Target, the MbtH protein from Streptomycetaceae: MSNEIRYVVAVNDEEQHALWPDGAPLPAGWRAEGFAGTEAECTAHVDRVWPDIRPLSLRRRLAGHPDAREDAR

Starting nanobody binder, numbered sequentially along the chain: QVQLQESGGGLVQAGGSLRLSCAASGNIYSLFVMGWYRQAPGKEREFVAAILRSGKADYADSVKGRFTISRDNAKNTVYLQMNSLKPEDTAVYYCASLLGDYWGQGTQVTVSS

Predicted starting complex, target first:
């Protein structure tokens, strides 16, 4: 019987996601995201919730100024 | 403890190619997110590419289509294939673990025109 190691998904303030062993203290700067499971389950979760793995600060810079649209809506 | 060792840098003519390697040691969660950054003289270090343990990758716009990041999880090694190199790609390239603040010593890439 395979006894797979369990993980929690961790997230930091740059919205980076990683797996962390279930039951171990999270490193400073990281918090539990809320998902837990096997390596495969957590990896699939991270792939789903973190589609752009570039640093958040870069993503915010690219999303920059308010849009120039004067849409009536 | 995470240890990262880059290799593969060198001098290359514009239009040429290089493949960088990063030999990593550490645990699966410290090495879950790996990446490459670069720093040219007088400039701030900039993001180049990142890759998850799953193989999912993203790139800075300036290198997209020319650079490919990949990894071999069995060897704990991350690669950066750099094609169509330009003089503006000249920099020290650093391997990094994005889970922790671990960085390699860097490898110099110089692209001559």
């Amino acid at each position: 019987m395979s006894n797979e190691i369990r993980y929690v998904v961790a997230v930091n303030d740059e919205e980076q996601h990683a797996l962390w062993p279930d039951g171990a203290p999270l490193p400073a700067g990281w918090r539990a995201e809320g998902f837990a499971g096997t390596e495969a389950e957590c990896t699939a979760h991270v792939d789903r919730v973190w589609p752009d793995i570039r640093p958040l600060s870069l993503r915010r810079r690219l999303a920059g100024h308010p849009d120039a649209r004067e849409d009536a809506r | 403890q995470v240890q990262l060792q880059e290799s593969g840098g060198g001098l290359v003519q514009a239009g040429g190619s290089l493949r960088l390697s990063c030999a990593a040691s550490g645990n699966i969660y410290s090495l879950f997110v790996m990446g490459w950054y670069r720093q040219a003289p007088g400039k701030e270090r900039e993001f180049v590419a990142a890759i998850l343990r799953s193989g999912k990758a993203d790139y800075a716009d300036s290198v997209k289509g020319r650079f490919t990041i990949s990894r071999d999880n069995a060897k704990n090694t991350v690669y950066l294939q750099m094609n169509s190199l330009k003089p503006e790609d000249t920099a020290v390239y650093y391997c990094a673990s994005l889970l922790g603040d671990y960085w390699g010593q860097g490898t110099q890439v110089t692209v001559s025109s």

All structures and binding effects described here come from computation, and none has been measured.

## Mutant 1: Asp58Arg

In the binder's CDR2, Asp58 rests against target Ile53, hydrogen-bonds to its backbone and lies near the like-charged target Asp52. What is the expected outcome of Asp58Arg relative to the starting design?

Result: Binding is likely impaired, so the starting design remains the running best. The mutant has no reliable modelled placement. Arginine might seem to complement target Asp52, but it may be too long here, or repelled by target Arg54.

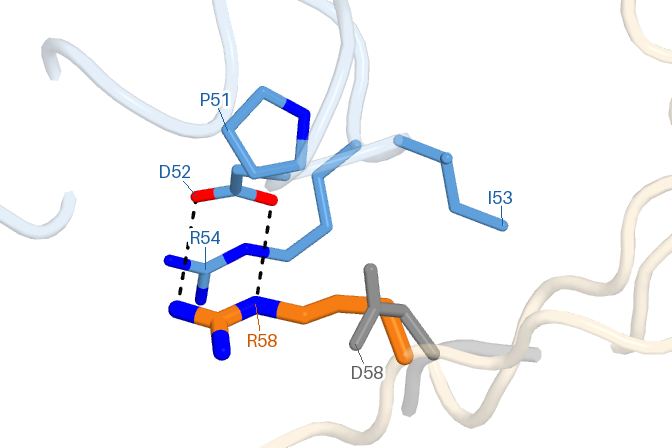
Asp58Arg near target Asp52, Ile53 and Arg54, with the old side chain gray, the new one orange and target residues blue. Each close-up shows one of several predicted models, with close polar atoms joined by dashes; some don't hold up in repeat predictions, and the text doesn't count them.

## Mutant 2: Arg53Asn + Leu98Phe

Binder Arg53 in CDR2 forms a salt bridge with target Glu39, while Leu98 in CDR3 grazes target Gln16 and Trp30. What's the verdict on Arg53Asn + Leu98Phe?

Result: Neutral. Predicted binding is about the same, and neither mutation is kept. Asn53 hydrogen-bonds to target Thr43, and Phe98 settles against target Gln16. Binder Tyr29 gains target Leu19, and binder Phe32 trades target His17 for Thr43. These gains may offset the lost salt bridge.

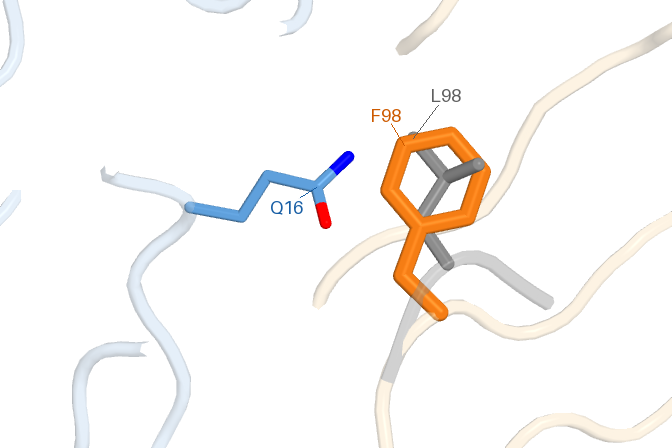
Leu98Phe beside target Gln16.

## Mutant 3: Val33Met

Binder Val33 in CDR1 sits against target Trp50. Is binding preserved, improved or reduced following Val33Met?

Result: Improved, by prediction, making this the running best. Met33 keeps Trp50 and also reaches target Gln16, while binder Leu99 shifts from target Ala18, Trp20 and Trp30 to Gln16. The longer nonpolar side chain probably fills the space beside Trp50 better.

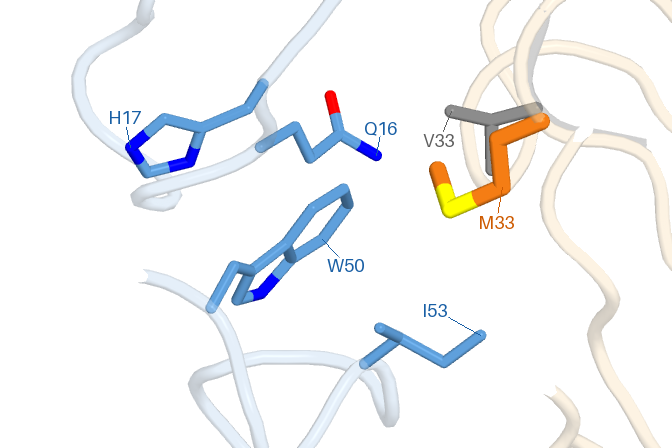
Val33Met among target Gln16, His17, Trp50 and Ile53.

## Mutant 4: Asp58Asn

Binder Asp58 now touches target Arg54 as well as Ile53. Is Asp58Asn, which removes its charge, likely to harm binding?

Result: Yes, likely harmful, and Asp58 stays. Asn58 retains both contacts and the backbone hydrogen bond, while binder Leu99 moves from target Gln16 to Trp20 and Trp30. Since the shape changes little, attraction to Arg54 may matter more than repulsion from target Asp52.

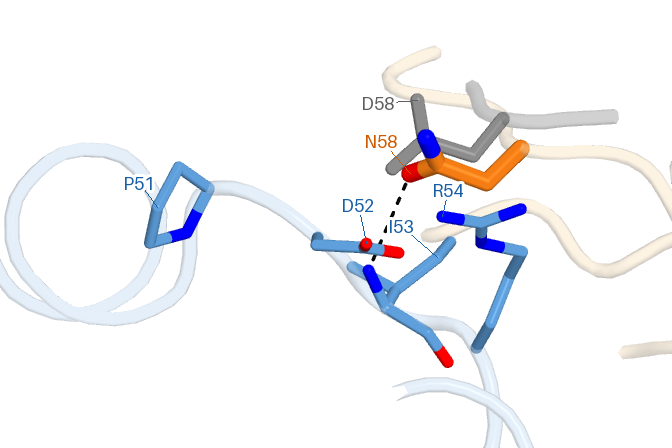
Asp58Asn beside target Asp52, Ile53 and Arg54.

## Mutant 5: Leu98Asn

Binder Leu98 only brushes target Ala18 and Trp30. Does the Leu98Asn mutant bind less or more avidly than the running best?

Result: About equally avidly, as modelled, and it is not carried forward. Asn98 makes only glancing contact with target Gln16 and Trp30, suggesting that this position contributes little.

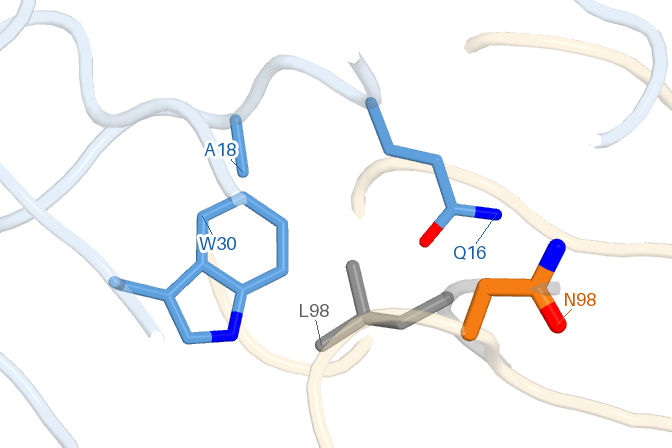
Leu98Asn near target Gln16, Ala18 and Trp30.

## Mutant 6: Ser54Gly + Leu99Phe

Binder Ser54 in CDR2 hydrogen-bonds to target Asp47, and Leu99 in CDR3 leans on target Gln16. How is Ser54Gly + Leu99Phe expected to compare with the running best?

Result: Binding is likely impaired, and both mutations are dropped. No dependable bound structure emerges. Glycine lacks the hydrogen-bonding hydroxyl and phenylalanine may crowd its site, but their effects cannot be separated.

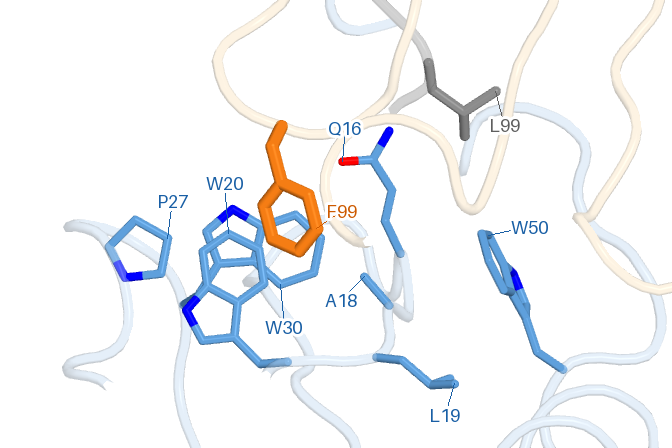
Leu99Phe, overlaid on the earlier design's pose, near target Gln16, Ala18, Trp20 and Trp30.

## Mutant 7: Asp101Phe

Binder Asp101 in CDR3 is just within reach of target Trp30. What's the verdict on Asp101Phe?

Result: Unfavourable, with weaker predicted binding, so Asp101 stays. The new ring still only skims Trp30, and binder Ser54 loses its hydrogen bond to target Asp47. The added hydrophobic surface apparently finds nothing to fill.

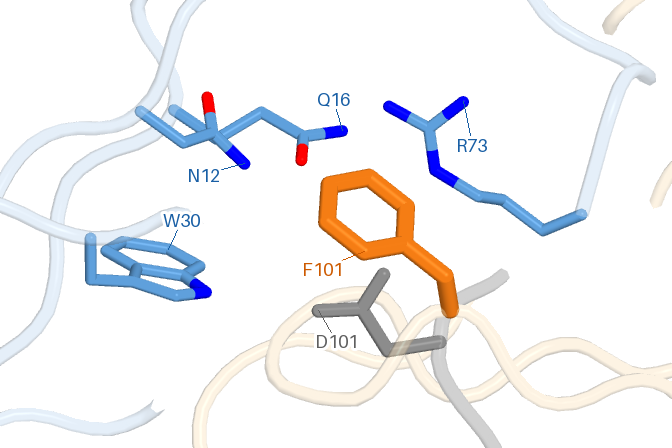
Asp101Phe with target Asn12, Gln16, Trp30 and Arg73.

## Mutant 8: Asp58Glu

Binder Asp58 holds the backbone of target Ile53 and lies against target Arg54. Is binding preserved, improved or reduced following Asp58Glu, which keeps the charge?

Result: Reduced, by prediction, and the mutation is set aside. The new contacts are uncertain, but glutamate's extra methylene may push the carboxylate out of hydrogen-bonding position. Length appears to matter here along with charge.

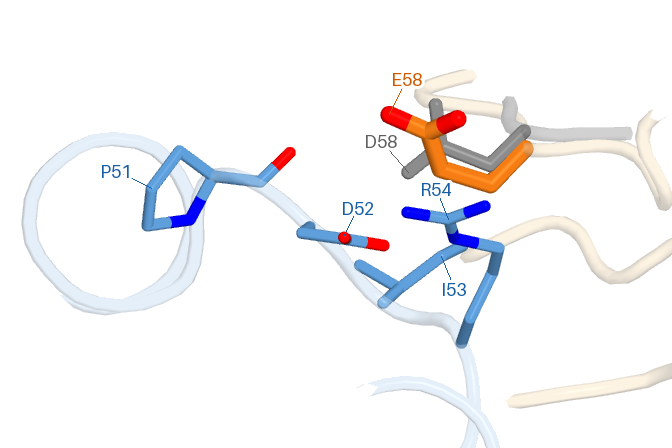
Asp58Glu beside target Asp52, Ile53 and Arg54.

## Mutant 9: Met33Pro + Arg53Phe

Binder Met33 contacts target Gln16 and Trp50, and binder Arg53 pairs with target Glu39. Is Met33Pro + Arg53Phe likely to harm binding?

Result: Yes, likely harmful, and neither is kept. The complex cannot be modelled with confidence. Proline shortens the side chain and constrains the backbone, while phenylalanine cannot form a salt bridge, so either could contribute.

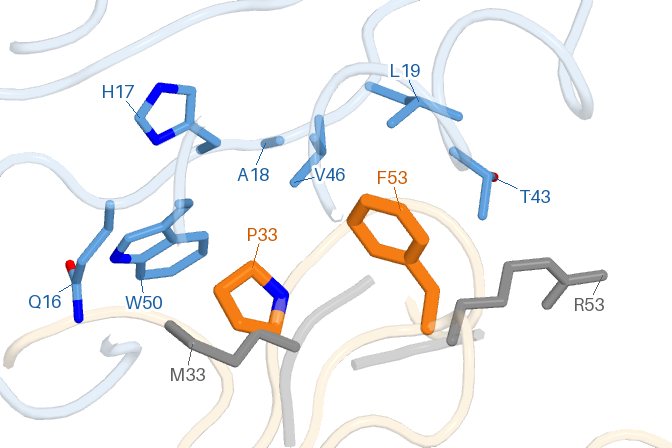
Met33Pro and Arg53Phe near target Gln16, Thr43, Val46 and Trp50.

## Mutant 10: Ile28Leu + Phe32Leu

In the binder's CDR1, Ile28 touches target Tyr7 and Glu39, and Phe32 nestles among target His17, Ala18, Leu19 and Val46. Does Ile28Leu + Phe32Leu bind less or more avidly than the running best?

Result: Far less avidly, as computed, and the pair is discarded. No trustworthy placement is found. Leucine may fail to fill the space of the broad Phe32 ring, though altered branching at position 28 could also matter.

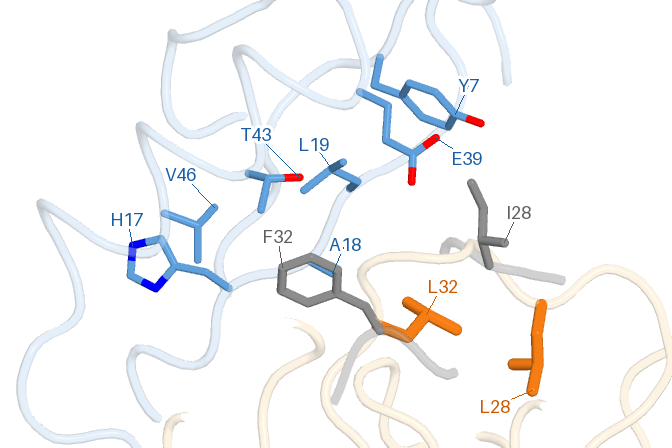
Ile28Leu and Phe32Leu with target Tyr7, His17, Ala18, Leu19, Glu39 and Val46.

## Mutant 11: Tyr29Asp + Asp58Arg

Binder Tyr29 in CDR1 lies against target Trp20 and Pro21, and binder Asp58 against target Ile53 and Arg54. What outcome should we expect from Tyr29Asp + Asp58Arg?

Result: Binding is likely greatly impaired, and the running best stands. The bound arrangement is unresolved. Asp58Arg is already unfavourable alone, and replacing a ring with a charge beside nonpolar residues plausibly adds to the cost.

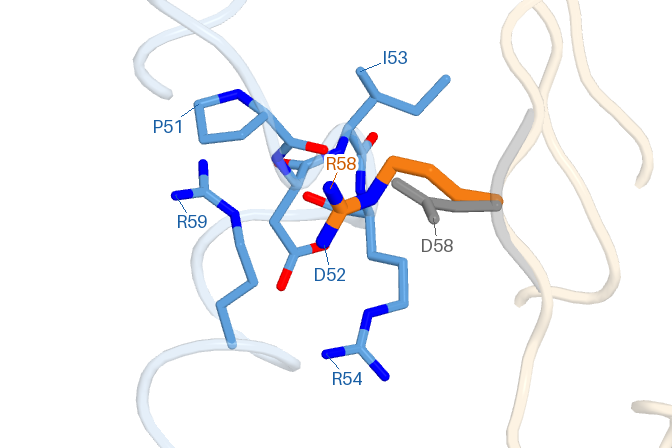
Asp58Arg, overlaid on the earlier design's pose, near target Asp52, Ile53, Arg54 and Arg59.

## Mutant 12: Tyr29Phe + Met33Leu

Binder Tyr29 meets target Trp20 and Pro21, while binder Met33 meets target Gln16 and Trp50. What's the verdict on Tyr29Phe + Met33Leu?

Result: Strongly favourable. Predicted binding improves greatly, and this becomes the running best. Phe29 sits among target Ala18, Trp20, Pro27 and Trp30, and Leu33 contacts target Trp50 and Ile53. Binder Leu99 also regains Ala18 and Trp30. Losing the hydroxyl may let the ring enter a nonpolar pocket, and leucine may fit Trp50 more snugly, but neither mutation can be credited alone.

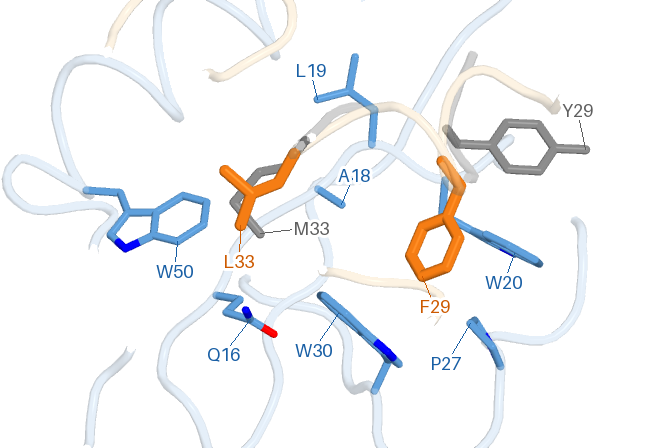
Tyr29Phe and Met33Leu with target Ala18, Trp20, Pro27, Trp30 and Trp50.

## Mutant 13: Lys56Met

Binder Lys56 in CDR2 hydrogen-bonds to the backbone of target Asp47, Trp50 and Pro51, and rests on that proline. Is binding preserved, improved or reduced following Lys56Met?

Result: Reduced, by prediction, so Lys56 stays. Met56 keeps the Pro51 contact without the hydrogen bonds, and binder Asp61 loses its salt bridge to target Arg54. The target's backbone carbonyls probably need the donor that lysine's amino group supplies.

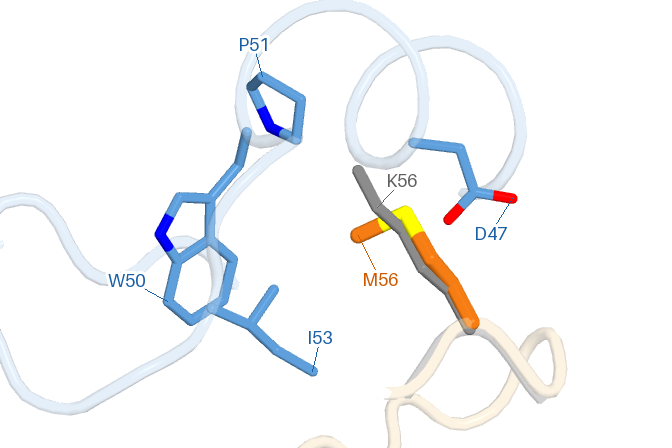
Lys56Met beside target Asp47, Trp50, Pro51 and Ile53.

## Mutant 14: Ile28Gly + Asp58Lys

Binder Ile28 contacts target Tyr7 and Glu39, and binder Asp58 engages target Ile53 and Arg54. Is Ile28Gly + Asp58Lys likely to harm binding?

Result: Yes, likely very harmful, and neither is retained. Without a reliable model of the complex, the cause is uncertain. Glycine removes a contacting side chain, and lysine may bring an unwelcome positive charge toward Arg54.

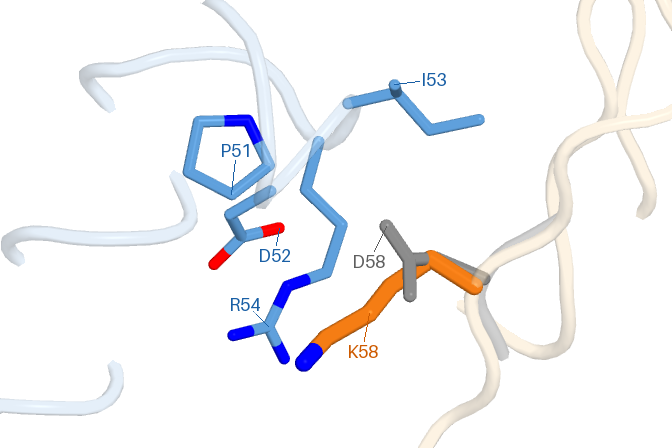
Asp58Lys near target Asp52, Ile53 and Arg54.

## Mutant 15: Asp58Ile + Leu99Gly

Binder Asp58 hydrogen-bonds to the backbone of target Ile53, and binder Leu99 touches target Gln16, Ala18 and Trp30. Does Asp58Ile + Leu99Gly bind less or more avidly than the running best?

Result: Far less avidly, as computed, and both are dropped. Where this mutant sits is unclear. Isoleucine's side chain cannot make the hydrogen bond, and glycine may loosen CDR3.

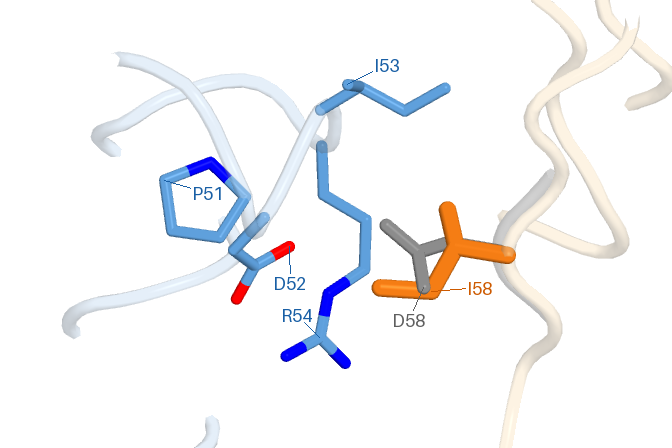
Asp58Ile near target Asp52, Ile53 and Arg54.

## Mutant 16: Ser54Asp

Binder Ser54 shares a hydrogen bond with target Asp47. What is the expected outcome of Ser54Asp?

Result: Binding is likely comparable to that of the running best, which stays. Asp54 touches target Thr43 but lies near the like-charged Asp47. Binder Lys56 loses its bond to the Asp47 backbone, and binder Leu99 loses target Ala18. The contacts do not readily explain why this costs so little.

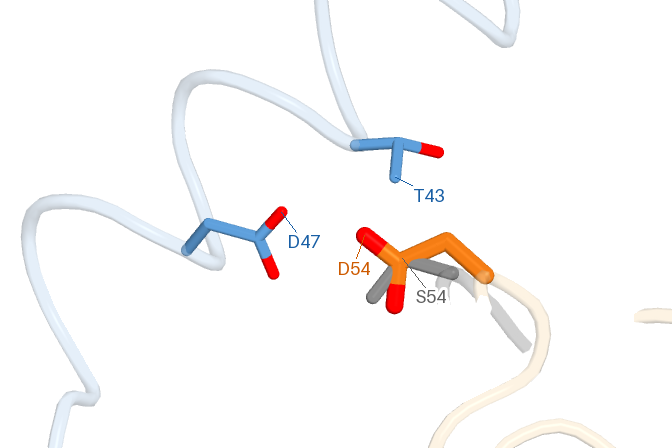
Ser54Asp beside target Thr43 and Asp47.

## Mutant 17: Leu33Asn

Binder Leu33 lies against target Trp50 and Ile53. What's the verdict on Leu33Asn?

Result: Unfavourable, with much weaker predicted binding, so Leu33 stays. Asn33 keeps Trp50 and hydrogen-bonds to the backbone of target His17. Binder Ile28 loses target Tyr7 and Glu39, binder Phe29 trades target Ala18 for Tyr7 and Pro21, and binder Leu99 gains target Trp20. The new bond probably cannot repay burying a polar amide and disturbing CDR1.

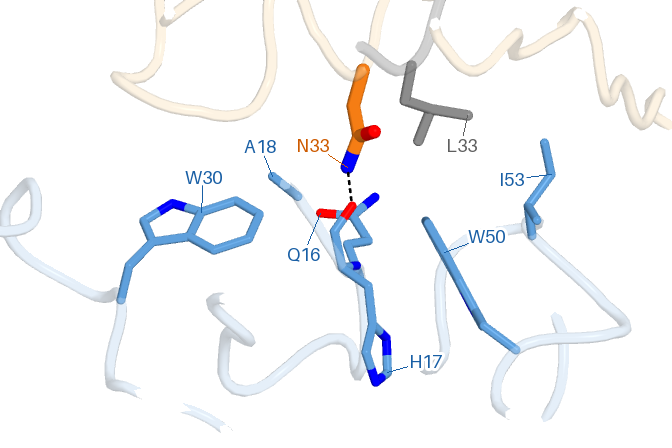
Leu33Asn among target Gln16, His17, Trp50 and Ile53.

## Mutant 18: Leu52Ala

Binder Leu52 in CDR2 also presses against target Trp50 and Ile53. Is binding preserved, improved or reduced following Leu52Ala?

Result: Greatly reduced, by prediction, and Leu52 is retained. Ala52 loses Trp50 and scarcely reaches Ile53. Binder Lys56 loses its bonds to the backbone of target Asp47 and Trp50, and binder Asp61 its salt bridge to target Arg54, although binder Ile28 gains target Leu19. Leucine's bulk seems both to cover a hydrophobic patch and to steady the polar contacts around it.

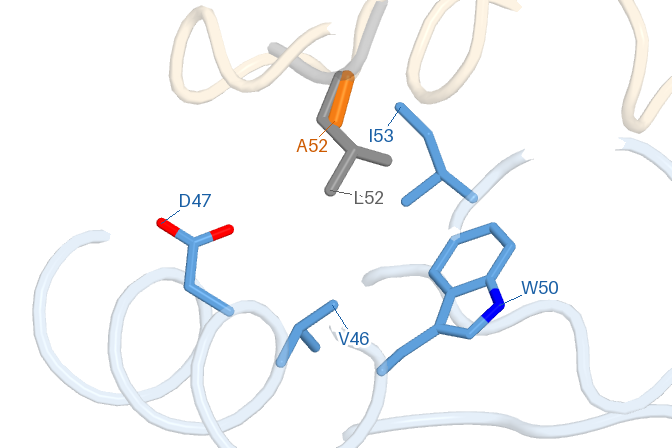
Leu52Ala near target Val46, Asp47, Trp50 and Ile53.

## Mutant 19: Leu99Ser

Binder Leu99 rests against target Gln16, Ala18 and Trp30. Is Leu99Ser likely to harm binding?

Result: No, likely beneficial, and this becomes the running best. Ser99 keeps only Trp30, while binder Leu33 shifts from target Ile53 to Gln16. A smaller residue may relieve crowding near Gln16, though the contacts alone do not explain the gain.

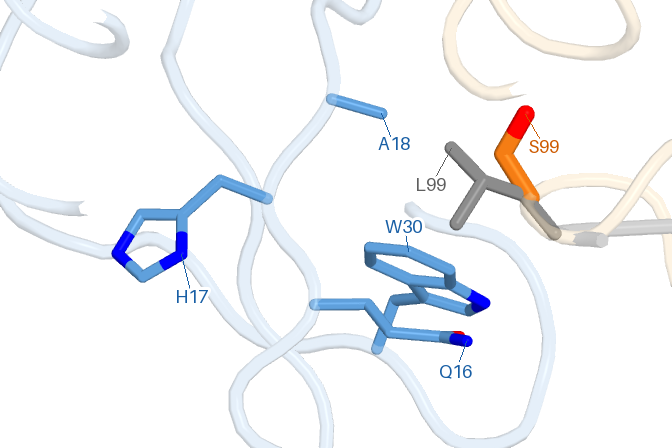
Leu99Ser with target Gln16, His17, Ala18 and Trp30.

## What this target wants

The best design overall carries Tyr29Phe + Val33Leu + Leu99Ser and is predicted to bind far better than the starting nanobody.

Its sequence: QVQLQESGGGLVQAGGSLRLSCAASGNIFSLFLMGWYRQAPGKEREFVAAILRSGKADYADSVKGRFTISRDNAKNTVYLQMNSLKPEDTAVYYCASLSGDYWGQGTQVTVSS

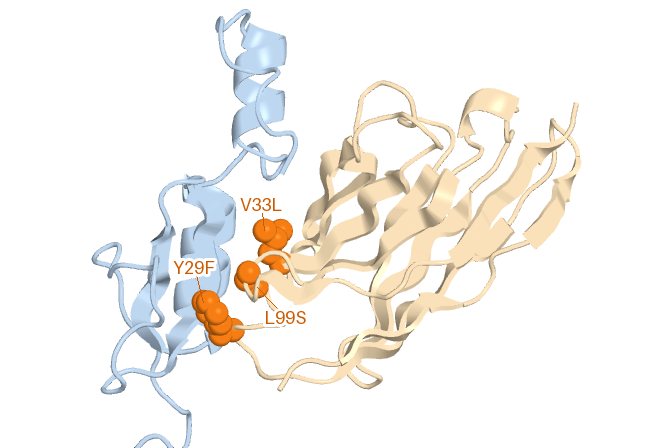
The whole final complex, with the target pale blue, the binder pale orange and the side chains changed from the start as orange spheres.

The predictions favor a nonpolar centre built from CDR1 and CDR2. This means phenylalanine at binder position 29 against target Trp20 and Trp30, and leucines at 33 and 52 against target Trp50. Binder Ile28 and Phe32 also look worth keeping, though they are changed only in double mutants. Around this centre, the predictions favor binder Lys56 as a donor to the target's backbone, and the short, acidic binder Asp58 beside target Ile53 and Arg54. The binder's framework residues Phe47 and Asp61 also meet Arg54, but are untested.

Binder positions 54 and 98 appear more tolerant, and serine is preferred to leucine at 99. The predictions argue against asparagine at 33, a small side chain at 52, loss of the amino group at 56, phenylalanine at 101 and every replacement tried at 58, even the closely related asparagine and glutamate.